Biochemist: The target is a MoaD/ThiS family protein from a Candidatus Bathyarchaeota archaeon: MVTVYVEFRGEAKRRLGIDKLTVELPENASFIELLEELERKFGWSFKDEFVDESTGSLNSKVVVLVNKTPLRRDFRLLKLKNGDTVVLFPHTVCGG

The starting antibody Fv is: VH: QVQLVQSGAELKKPGSSVKVSCKASGYISDNDEFNWVKQAPGQGLEWIGRILIAVVLVHYNQDFKDKATLTVDKSTNTAYMELSSLRSEDTAVYYCARERLHALADWGQGTLVTVSS VL: DIQMTQSPSTLSASVGDRVTITCKASENVKYYLSWYQQKPGKAPKLLIYGASSLQTGVPSRFSGSGSGTDFTLTISSLQPDDFATYYCGQTKSRTYTFGQGTKVEVK

Computed backbone of the complex, before any changes:
């Protein structure tokens, strides 16, 4: 199992009421598996928010940082490691 | 290890309500979840719901959404389950459990609730 | 809801026997599968999490295998302390569900 430190920013922080969460994942977990675990915990559709279903790519209006580096479009190959920090900036539309 | 200590057995009449407590000792993280499980006499395990401590978010088994109410007091690390409009089929042992690593790792000793006329 | 079906419902065995209990999920639960032991009058005890990971303090004669929909709990050499009821449970979905239980009793 690996431990990942998640930080919620913007609308995610406001909606969830927390800014940080420690998440335990299996070895070699992907970013998608992290989103699935967050959906399991909170019920909010993290995959729909962060992944553009039509392209299979990261949603162009969100920002994801892994260890302070923006997540690349090839995120499906990323394996999360013990101690990784993931910052989630969800889609924010001005005025709501 | 976390120890979960539940409130004592309850004998109730039909139509009344009961509130079962579950106090955690040891370290409890804000991202921990309390789960509640029903076991009727001679029967298997039935999940009632869980409450995420950090934001007081509750997920119910649909079969229990009109029966059980889950709450938590973060200052005392105590979870509560209230059962309303008690009927004889609510007679069971009720367990609280703490989820870790996607499993119910720590269990309370159980609280017997008996509903009889 | 994801239905969990255990086999067999009751199993008669002797000390030293290899015991195998199966659990089938109605949907893919990946590795979100756990095994629990319960003795009369006691709370369930976690044995296996993540389909195959042994919980701390659980004897190594217990093992779990499988992924997706078909899972197995194995007791390599049954001990007197192992006569109990066993449950599988899944935590993949938002509604957690358990198998109906398997009672392992003295032959």
């Amino acid at each position: 199992m690996v431990t990942v430190y998640v930080e919620f920013r913007g609308e995610a922080k406001r909606r969830l009421g927390i800014d940080k969460l420690t998440v335990e994942l299996p070895e070699n977990a992907s970013f998608i598996e992290l989103l699935e675990e967050l959906e399991r915990k909170f019920g909010w559709s993290f995959k729909d928010e962060f992944v553009d279903e039509s392209t299979g790519s990261l949603n162009s209006k969100v920002v994801v940082l892994v260890n302070k580096t923006p997540l690349r479009r090839d995120f499906r190959l990323l394996k999360l490691k013990n101690g990784d920090t993931v910052v989630l900036f969800p889609h924010t539309v001005c005025g709501g | 290890q976390v120890q979960l200590v539940q409130s004592g057995a309850e004998l109730k009449k039909p139509g009344s309500s009961v509130k079962v407590s579950c106090k955690a000792s040891g370290y409890i993280s804000d991202n921990d979840e309390f789960n509640w499980v029903k076991q009727a006499p001679g029967q298997g395990l039935e999940w009632i719901g869980r409450i995420l401590i950090a934001v007081v978010l509750v997920h119910y088994n649909q079969d229990f959404k009109d029966k059980a109410t889950l709450t938590v007091d973060k200052s005392t690390n105590t979870a509560y389950m209230e059962l309303s409009s008690l009927r004889s089929e609510d007679t069971a042992v009720y367990y609280c459990a703490r989820e870790r690593l996607h499993a119910l790792a720590d269990w309370g000793q159980g609280t017997l609730v008996t509903v009889s006329s | 809801d994801i239905q969990m079906t255990q086999s067999p419902s009751t199993l008669s065995a002797s000390v030293g026997d290899r015991v195998t209990i199966t659990c089938k999920a109605s949907e893919n639960v990946k590795y979100y599968l756990s095994w629990y032991q319960q003795k009369p009058g006691k709370a369930p005890k976690l044995l296996i999490y993540g389909a195959s990971s042994l919980q701390t303090g659980v004897p190594s004669r217990f093992s779990g295998s499988g992924s997706g929909t078909d899972f197995t709990l194995t007791i390599s050499s049954l001990q007197p302390d192992d006569f109990a009821t066993y449950y599988c449970g899944q935590t993949k979905s938002r509604t957690y569900t358990f198998g109906q239980g398997t009672k392992v009793e003295v032959k």

Structural biologist: All the structures and binding outcomes here are computed predictions, not experimental observations.

Biochemist: With each chain numbered sequentially, does heavy-chain His102Leu enhance binding?

Structural biologist: Yes, it enhances predicted binding and becomes the incumbent, the design we build on. Histidine hydrogen-bonds to target Glu37, whereas leucine rests against target Met1 and Pro26, a nonpolar patch that probably suits it. Light-chain Tyr32 takes over the bond to Glu37, and light-chain Lys30 gains a salt bridge to target Glu33.

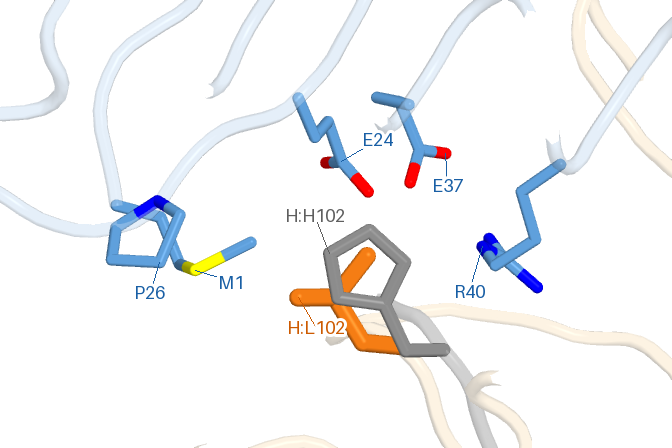
Heavy-chain His102Leu, with the old side chain gray, the new one orange, and target Met1, Glu24, Pro26, Glu37 and Arg40 blue. Each close-up shows one of several predicted models, with close polar atoms joined by dashes; a bond that most other predictions lack is treated as absent in the text.

Biochemist: Suppose we introduce heavy-chain Asp32His and Glu33Asp with light-chain Lys92Arg. What happens to binding?

Structural biologist: It likely improves, so all three carry forward. The contacts don't explain why. Shortening heavy-chain residue 33 loses a salt bridge to target Lys41, neither version of heavy-chain residue 32 has a lasting contact, and light-chain residue 92 still only grazes target Arg40.

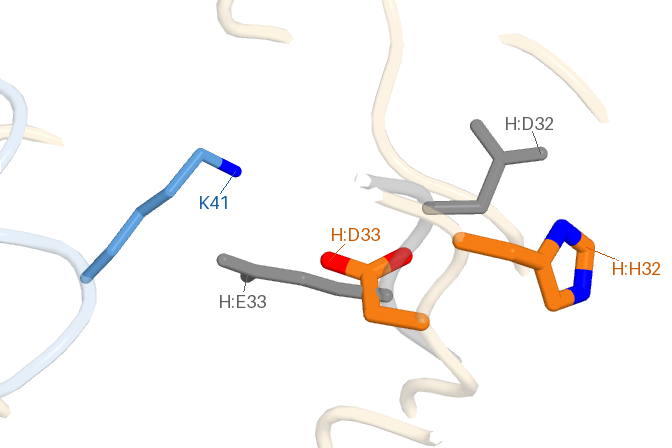
Heavy-chain Glu33Asp and Asp32His, shown with target Lys41.

Biochemist: Does heavy-chain Leu52Phe with light-chain Arg94Lys and Tyr96Asn cost us anything?

Structural biologist: Yes, predicted binding drops, and the incumbent stays. Phenylalanine meets target Lys41 and Phe42 as leucine does. However, Asn96 lacks the tyrosine's hydrogen bond to target Arg40, and heavy-chain Arg50 loses its bonds to the target backbone at Arg40 and Lys41. A looser hold on that helix may be responsible.

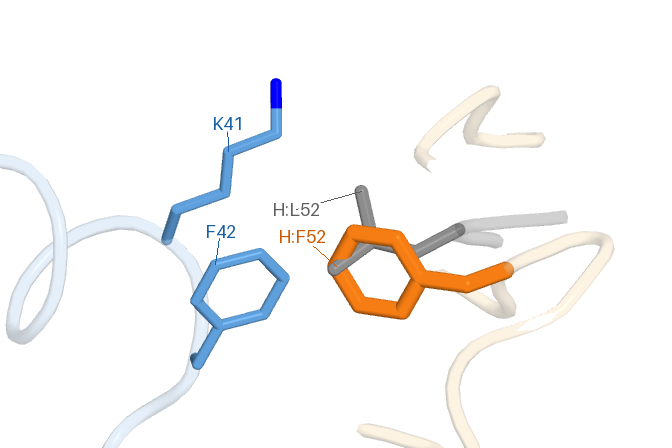
Heavy-chain Leu52Phe beside target Lys41 and Phe42.

Biochemist: Is heavy-chain Val58Pro with light-chain Tyr96Ser predicted to strengthen or weaken binding?

Structural biologist: To strengthen it, making this the incumbent. Heavy-chain residue 58 holds no target contact either way. Serine also gives up the bond to target Arg40, but now light-chain Arg94 bonds to that residue's backbone and lies against it and target Gly43. The smaller side chain may let the loop settle differently, though the proline could contribute too.

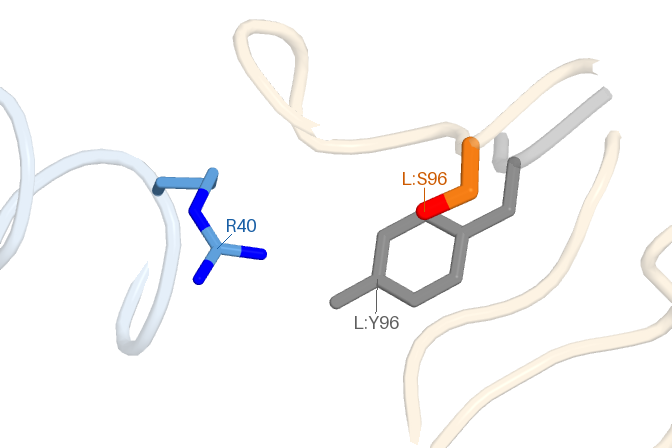
Light-chain Tyr96Ser, shown with target Arg40.

Biochemist: Does light-chain Tyr49Leu enhance binding?

Structural biologist: No, it reduces predicted binding, so tyrosine stays. This framework residue lies against target Met1, and leucine loses that contact. The aromatic ring probably offers reach and a broad face for methionine that the shorter leucine cannot match.

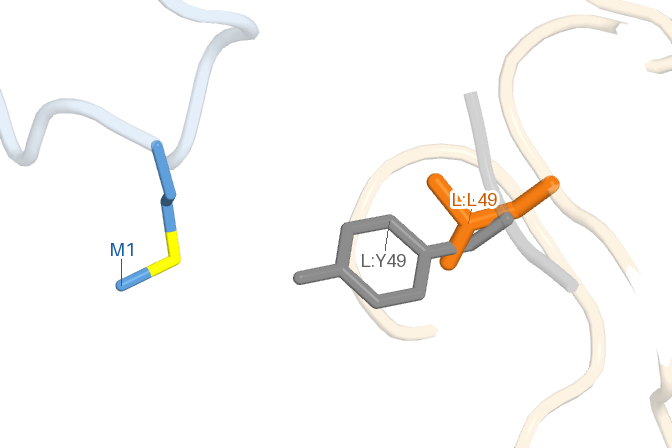
Light-chain Tyr49Leu, shown with target Met1.

Biochemist: Suppose we make heavy-chain Asp30Asn and Arg100Lys. What happens?

Structural biologist: Binding probably weakens, and neither is kept. Asn30 preserves the aspartate's hydrogen bonds to target Thr22 and adds one to the backbone of target Lys20, while either residue at 100 just brushes target Glu24. These contacts offer no clear reason for the decline.

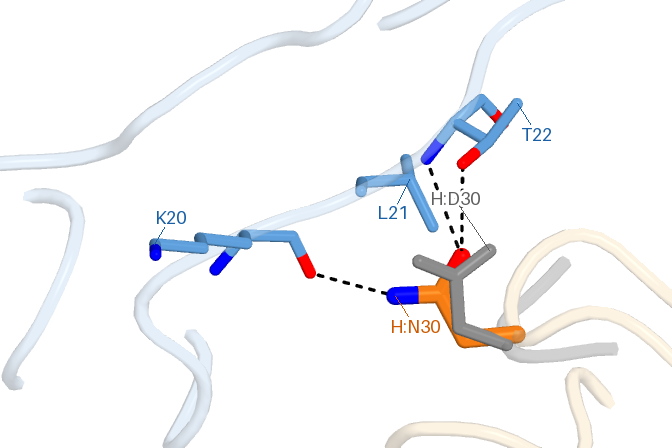
Heavy-chain Asp30Asn beside target Lys20, Leu21 and Thr22.

Biochemist: Is there a cost to heavy-chain Arg100Gly and Leu101Phe with light-chain Ser93Asp?

Structural biologist: Yes, a large predicted loss, so the incumbent stands. Phe101 spreads across target Met1, Leu25 and Pro26 but loses the hydrogen bond from its backbone to target Glu24. Heavy-chain Leu102 also leaves Met1 and Pro26, while light-chain residue 93 remains peripheral. A bulky ring beside a flexible glycine may reshape CDR-H3 unfavorably.

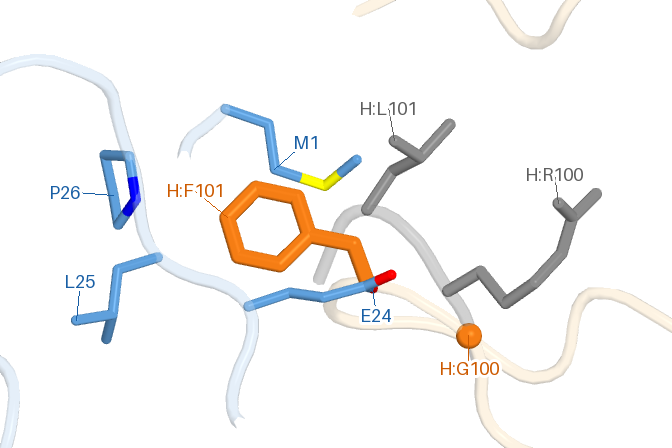
Heavy-chain Leu101Phe and Arg100Gly with target Met1, Glu24, Leu25 and Pro26.

Biochemist: Are heavy-chain Arg50Ile and Leu52Phe with light-chain Arg92Phe predicted to strengthen or weaken binding?

Structural biologist: To weaken it greatly, and they are dropped. The complex cannot be placed reliably, so the new contacts are unknown. In the incumbent, Arg50 bonds to the backbone of target Arg40 despite their like charges. An isoleucine side chain cannot do that, which may be part of the problem.

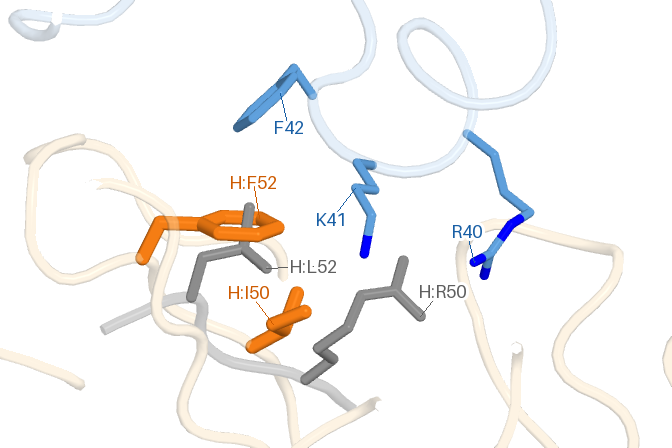
Heavy-chain Leu52Phe and Arg50Ile with target Arg40, Lys41 and Phe42.

Biochemist: Do light-chain Thr91Gln and Ser93Trp enhance binding?

Structural biologist: No, they sharply reduce predicted binding, and we keep the incumbent. Residue 91 still bonds through its backbone to target Arg40, and residue 93 still skims it, but light-chain Arg94 loses its bond to the Arg40 backbone. Larger side chains may disturb CDR-L3, though that alone hardly explains so big a drop.

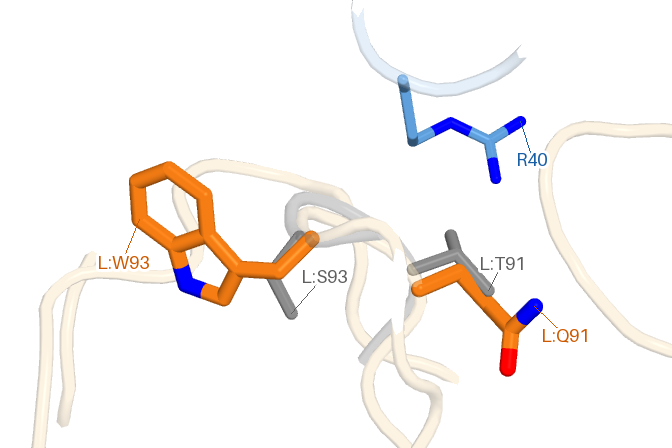
Light-chain Thr91Gln and Ser93Trp beside target Arg40.

Biochemist: Suppose we introduce heavy-chain Asn31Asp and Leu101His with light-chain Ala51Ile. How does binding respond?

Structural biologist: It likely improves, giving a new incumbent. His101 retains leucine's contact with target Met1 and its backbone bond to target Glu24, then adds a side-chain bond to that glutamate. Asp31 still touches target Thr22 but lacks asparagine's bond to its backbone, and light-chain residue 51 stays off the target. Light-chain Tyr32 also regains a bond to target Glu37. Histidine's polar ring plausibly helps, but its effect isn't isolated.

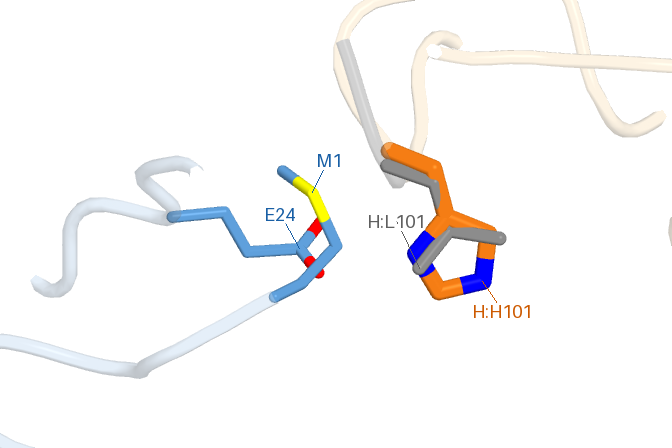
Heavy-chain Leu101His beside target Met1 and Glu24.

Biochemist: Do heavy-chain Arg50Gly and Leu52Phe with light-chain Arg94Gln cost us anything?

Structural biologist: Yes, predicted binding falls steeply, so none is retained. Arg94 bonds to the target backbone at Arg40 and Lys41, whereas glutamine bonds at Glu39 instead. Gly50 makes no lasting contact, and both Phe52 and heavy-chain Leu57 come away from target Phe42. Losing polar and nonpolar contacts together around this helix end probably matters.

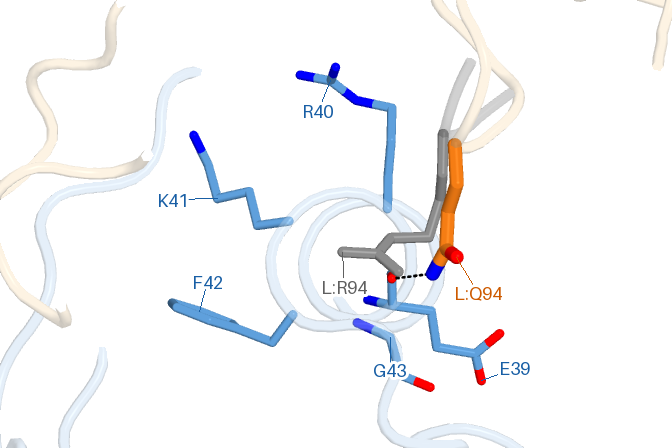
Light-chain Arg94Gln with target Glu39, Arg40, Lys41, Phe42 and Gly43.

Biochemist: Should we expect heavy-chain Asp30Thr and Leu102Asn with light-chain Arg94Thr to strengthen or weaken binding?

Structural biologist: They are predicted to weaken it, leaving the incumbent in place. Thr30 loses the aspartate's bonds to target Thr22, and Asn102 trades contact with target Met1 for a bond to target Arg40. Thr94 touches Arg40 but lacks arginine's bonds to the target backbone. Any of these could contribute.

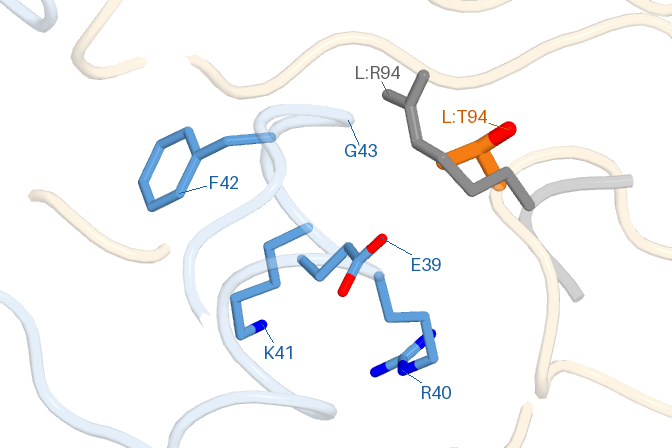
Light-chain Arg94Thr with the target stretch from Glu39 to Gly43.

Biochemist: Do heavy-chain Asp31His and His101Arg with light-chain Arg94Asn enhance binding?

Structural biologist: No, modelled binding is reduced, and the design is set aside. His31 adds contact with target Leu21, but neighboring heavy-chain Asp30 loses its bonds to target Thr22. Arg101 lacks histidine's side-chain bond to target Glu24. Asn94 scarcely reaches target Glu39 and Arg40, suggesting again that arginine's long reach is useful there.

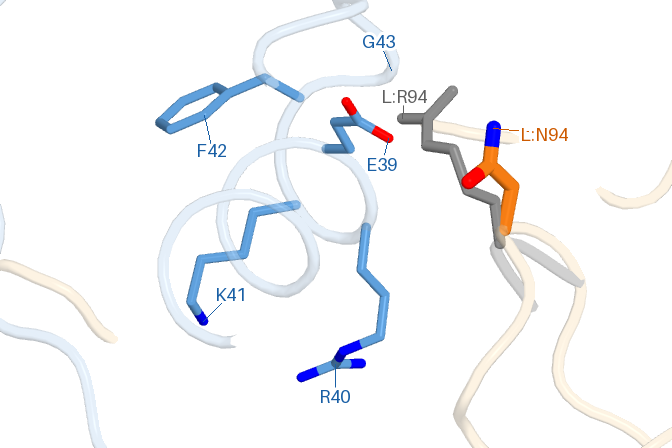
Light-chain Arg94Asn with target residues Glu39 through Gly43.

Biochemist: Suppose we make heavy-chain Ala54Trp and His101Lys. What happens to binding?

Structural biologist: Probably little at all, so the incumbent remains. Tryptophan, for all its size, only brushes target Ile18, as alanine does. Lys101 keeps the contact with target Met1 and the backbone bond to target Glu24 but loses the side-chain bond. That bond may be dispensable, unless tryptophan somehow compensates.

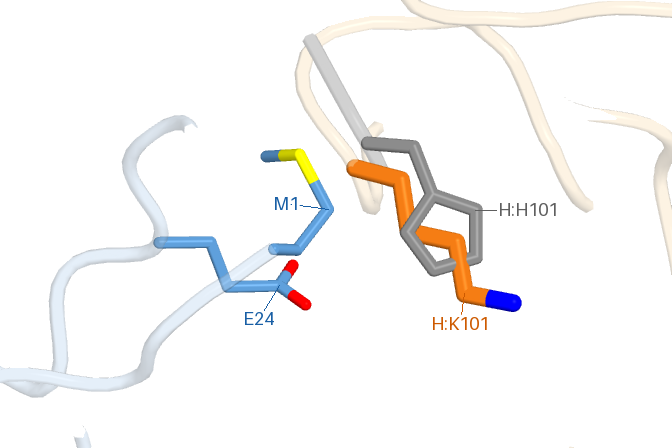
Heavy-chain His101Lys beside target Met1 and Glu24.

Biochemist: Do heavy-chain Asp30Thr, Phe34Met and Ile53Pro cost us any binding?

Structural biologist: No, the design gains predicted binding and becomes the incumbent. Thr30 lets go of target Thr22, but heavy-chain Asp31 takes over the bonds to its backbone and side chain. Heavy-chain Asp33 also forms a salt bridge with target Lys41. Residues 34 and 53 have no persistent target contact before or after, so the changes may work by repositioning the loops.

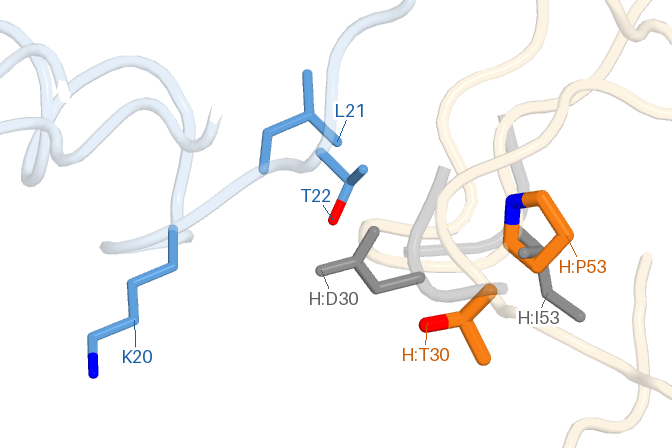
Heavy-chain Asp30Thr and Ile53Pro with target Lys20, Leu21 and Thr22.

Biochemist: Is heavy-chain Asp33Glu with light-chain Tyr32Phe and Tyr49Ser predicted to strengthen or weaken binding?

Structural biologist: To weaken it, so these are not adopted. Glutamate keeps the salt bridge to target Lys41, but Phe32 lacks the hydroxyl that bonds to target Glu37, and Ser49 loses target Met1. Heavy-chain Arg50 and His101 also lose hydrogen bonds. The tyrosine replacements seem the likelier causes, particularly given the result for Tyr49Leu.

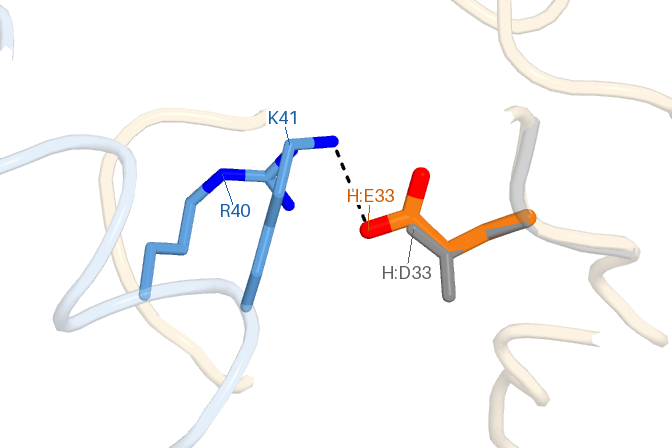
Heavy-chain Asp33Glu beside target Arg40 and Lys41.

Biochemist: Which design is best overall?

Structural biologist: The incumbent that adds heavy-chain Asp30Thr, Phe34Met and Ile53Pro, which is predicted to bind far better than the start. It also carries heavy-chain Asn31Asp, Asp32His, Glu33Asp, Val58Pro, Leu101His and His102Leu, plus light-chain Ala51Ile, Lys92Arg and Tyr96Ser.

Its sequence is: VH: QVQLVQSGAELKKPGSSVKVSCKASGYISTDHDMNWVKQAPGQGLEWIGRILPAVVLPHYNQDFKDKATLTVDKSTNTAYMELSSLRSEDTAVYYCARERHLALADWGQGTLVTVSS VL: DIQMTQSPSTLSASVGDRVTITCKASENVKYYLSWYQQKPGKAPKLLIYGISSLQTGVPSRFSGSGSGTDFTLTISSLQPDDFATYYCGQTRSRTSTFGQGTKVEVK

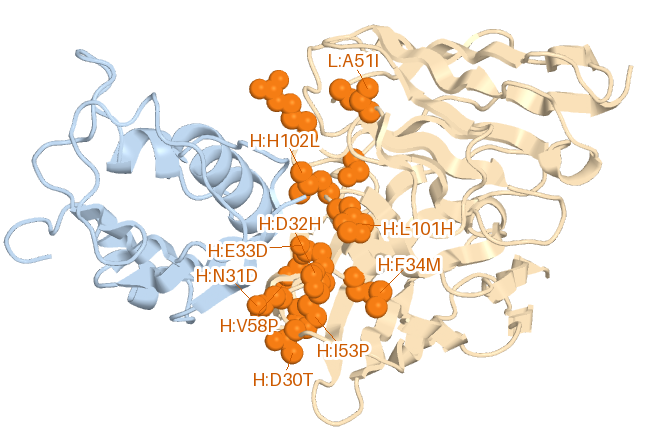
The final complex, with the target pale blue, the binder pale orange and side chains that differ from the start as orange spheres.

Biochemist: So what does this target want from a binder?

Structural biologist: Around target Met1, the predictions favor nonpolar surface from heavy-chain Leu102 and the ring of light-chain Tyr49. These are the only preferences supported by single changes.

On the target's helix, they favor complementary charges and hydrogen bonds. Heavy-chain Glu99 and Asp33 pair with target Arg40 and Lys41, light-chain Lys30 meets target Glu33 and Glu36, and light-chain Tyr32 bonds to target Glu37. Two long donors, heavy-chain Arg50 and light-chain Arg94, reach the backbone of target Arg40, while heavy-chain Leu52 and Leu57 cover target Phe42.

Along the target's strand, they favor hydrogen-bonding partners: heavy-chain Asp31 for target Thr22, and the backbone of heavy-chain residue 101 for target Glu24, which also pairs with heavy-chain Arg100.

They disfavor designs that replace heavy-chain Arg50 or light-chain Arg94, put phenylalanine at heavy-chain 52 or 101, or enlarge light-chain 91 and 93 together. Those warnings all come from combined changes, so the blame for any one position remains uncertain.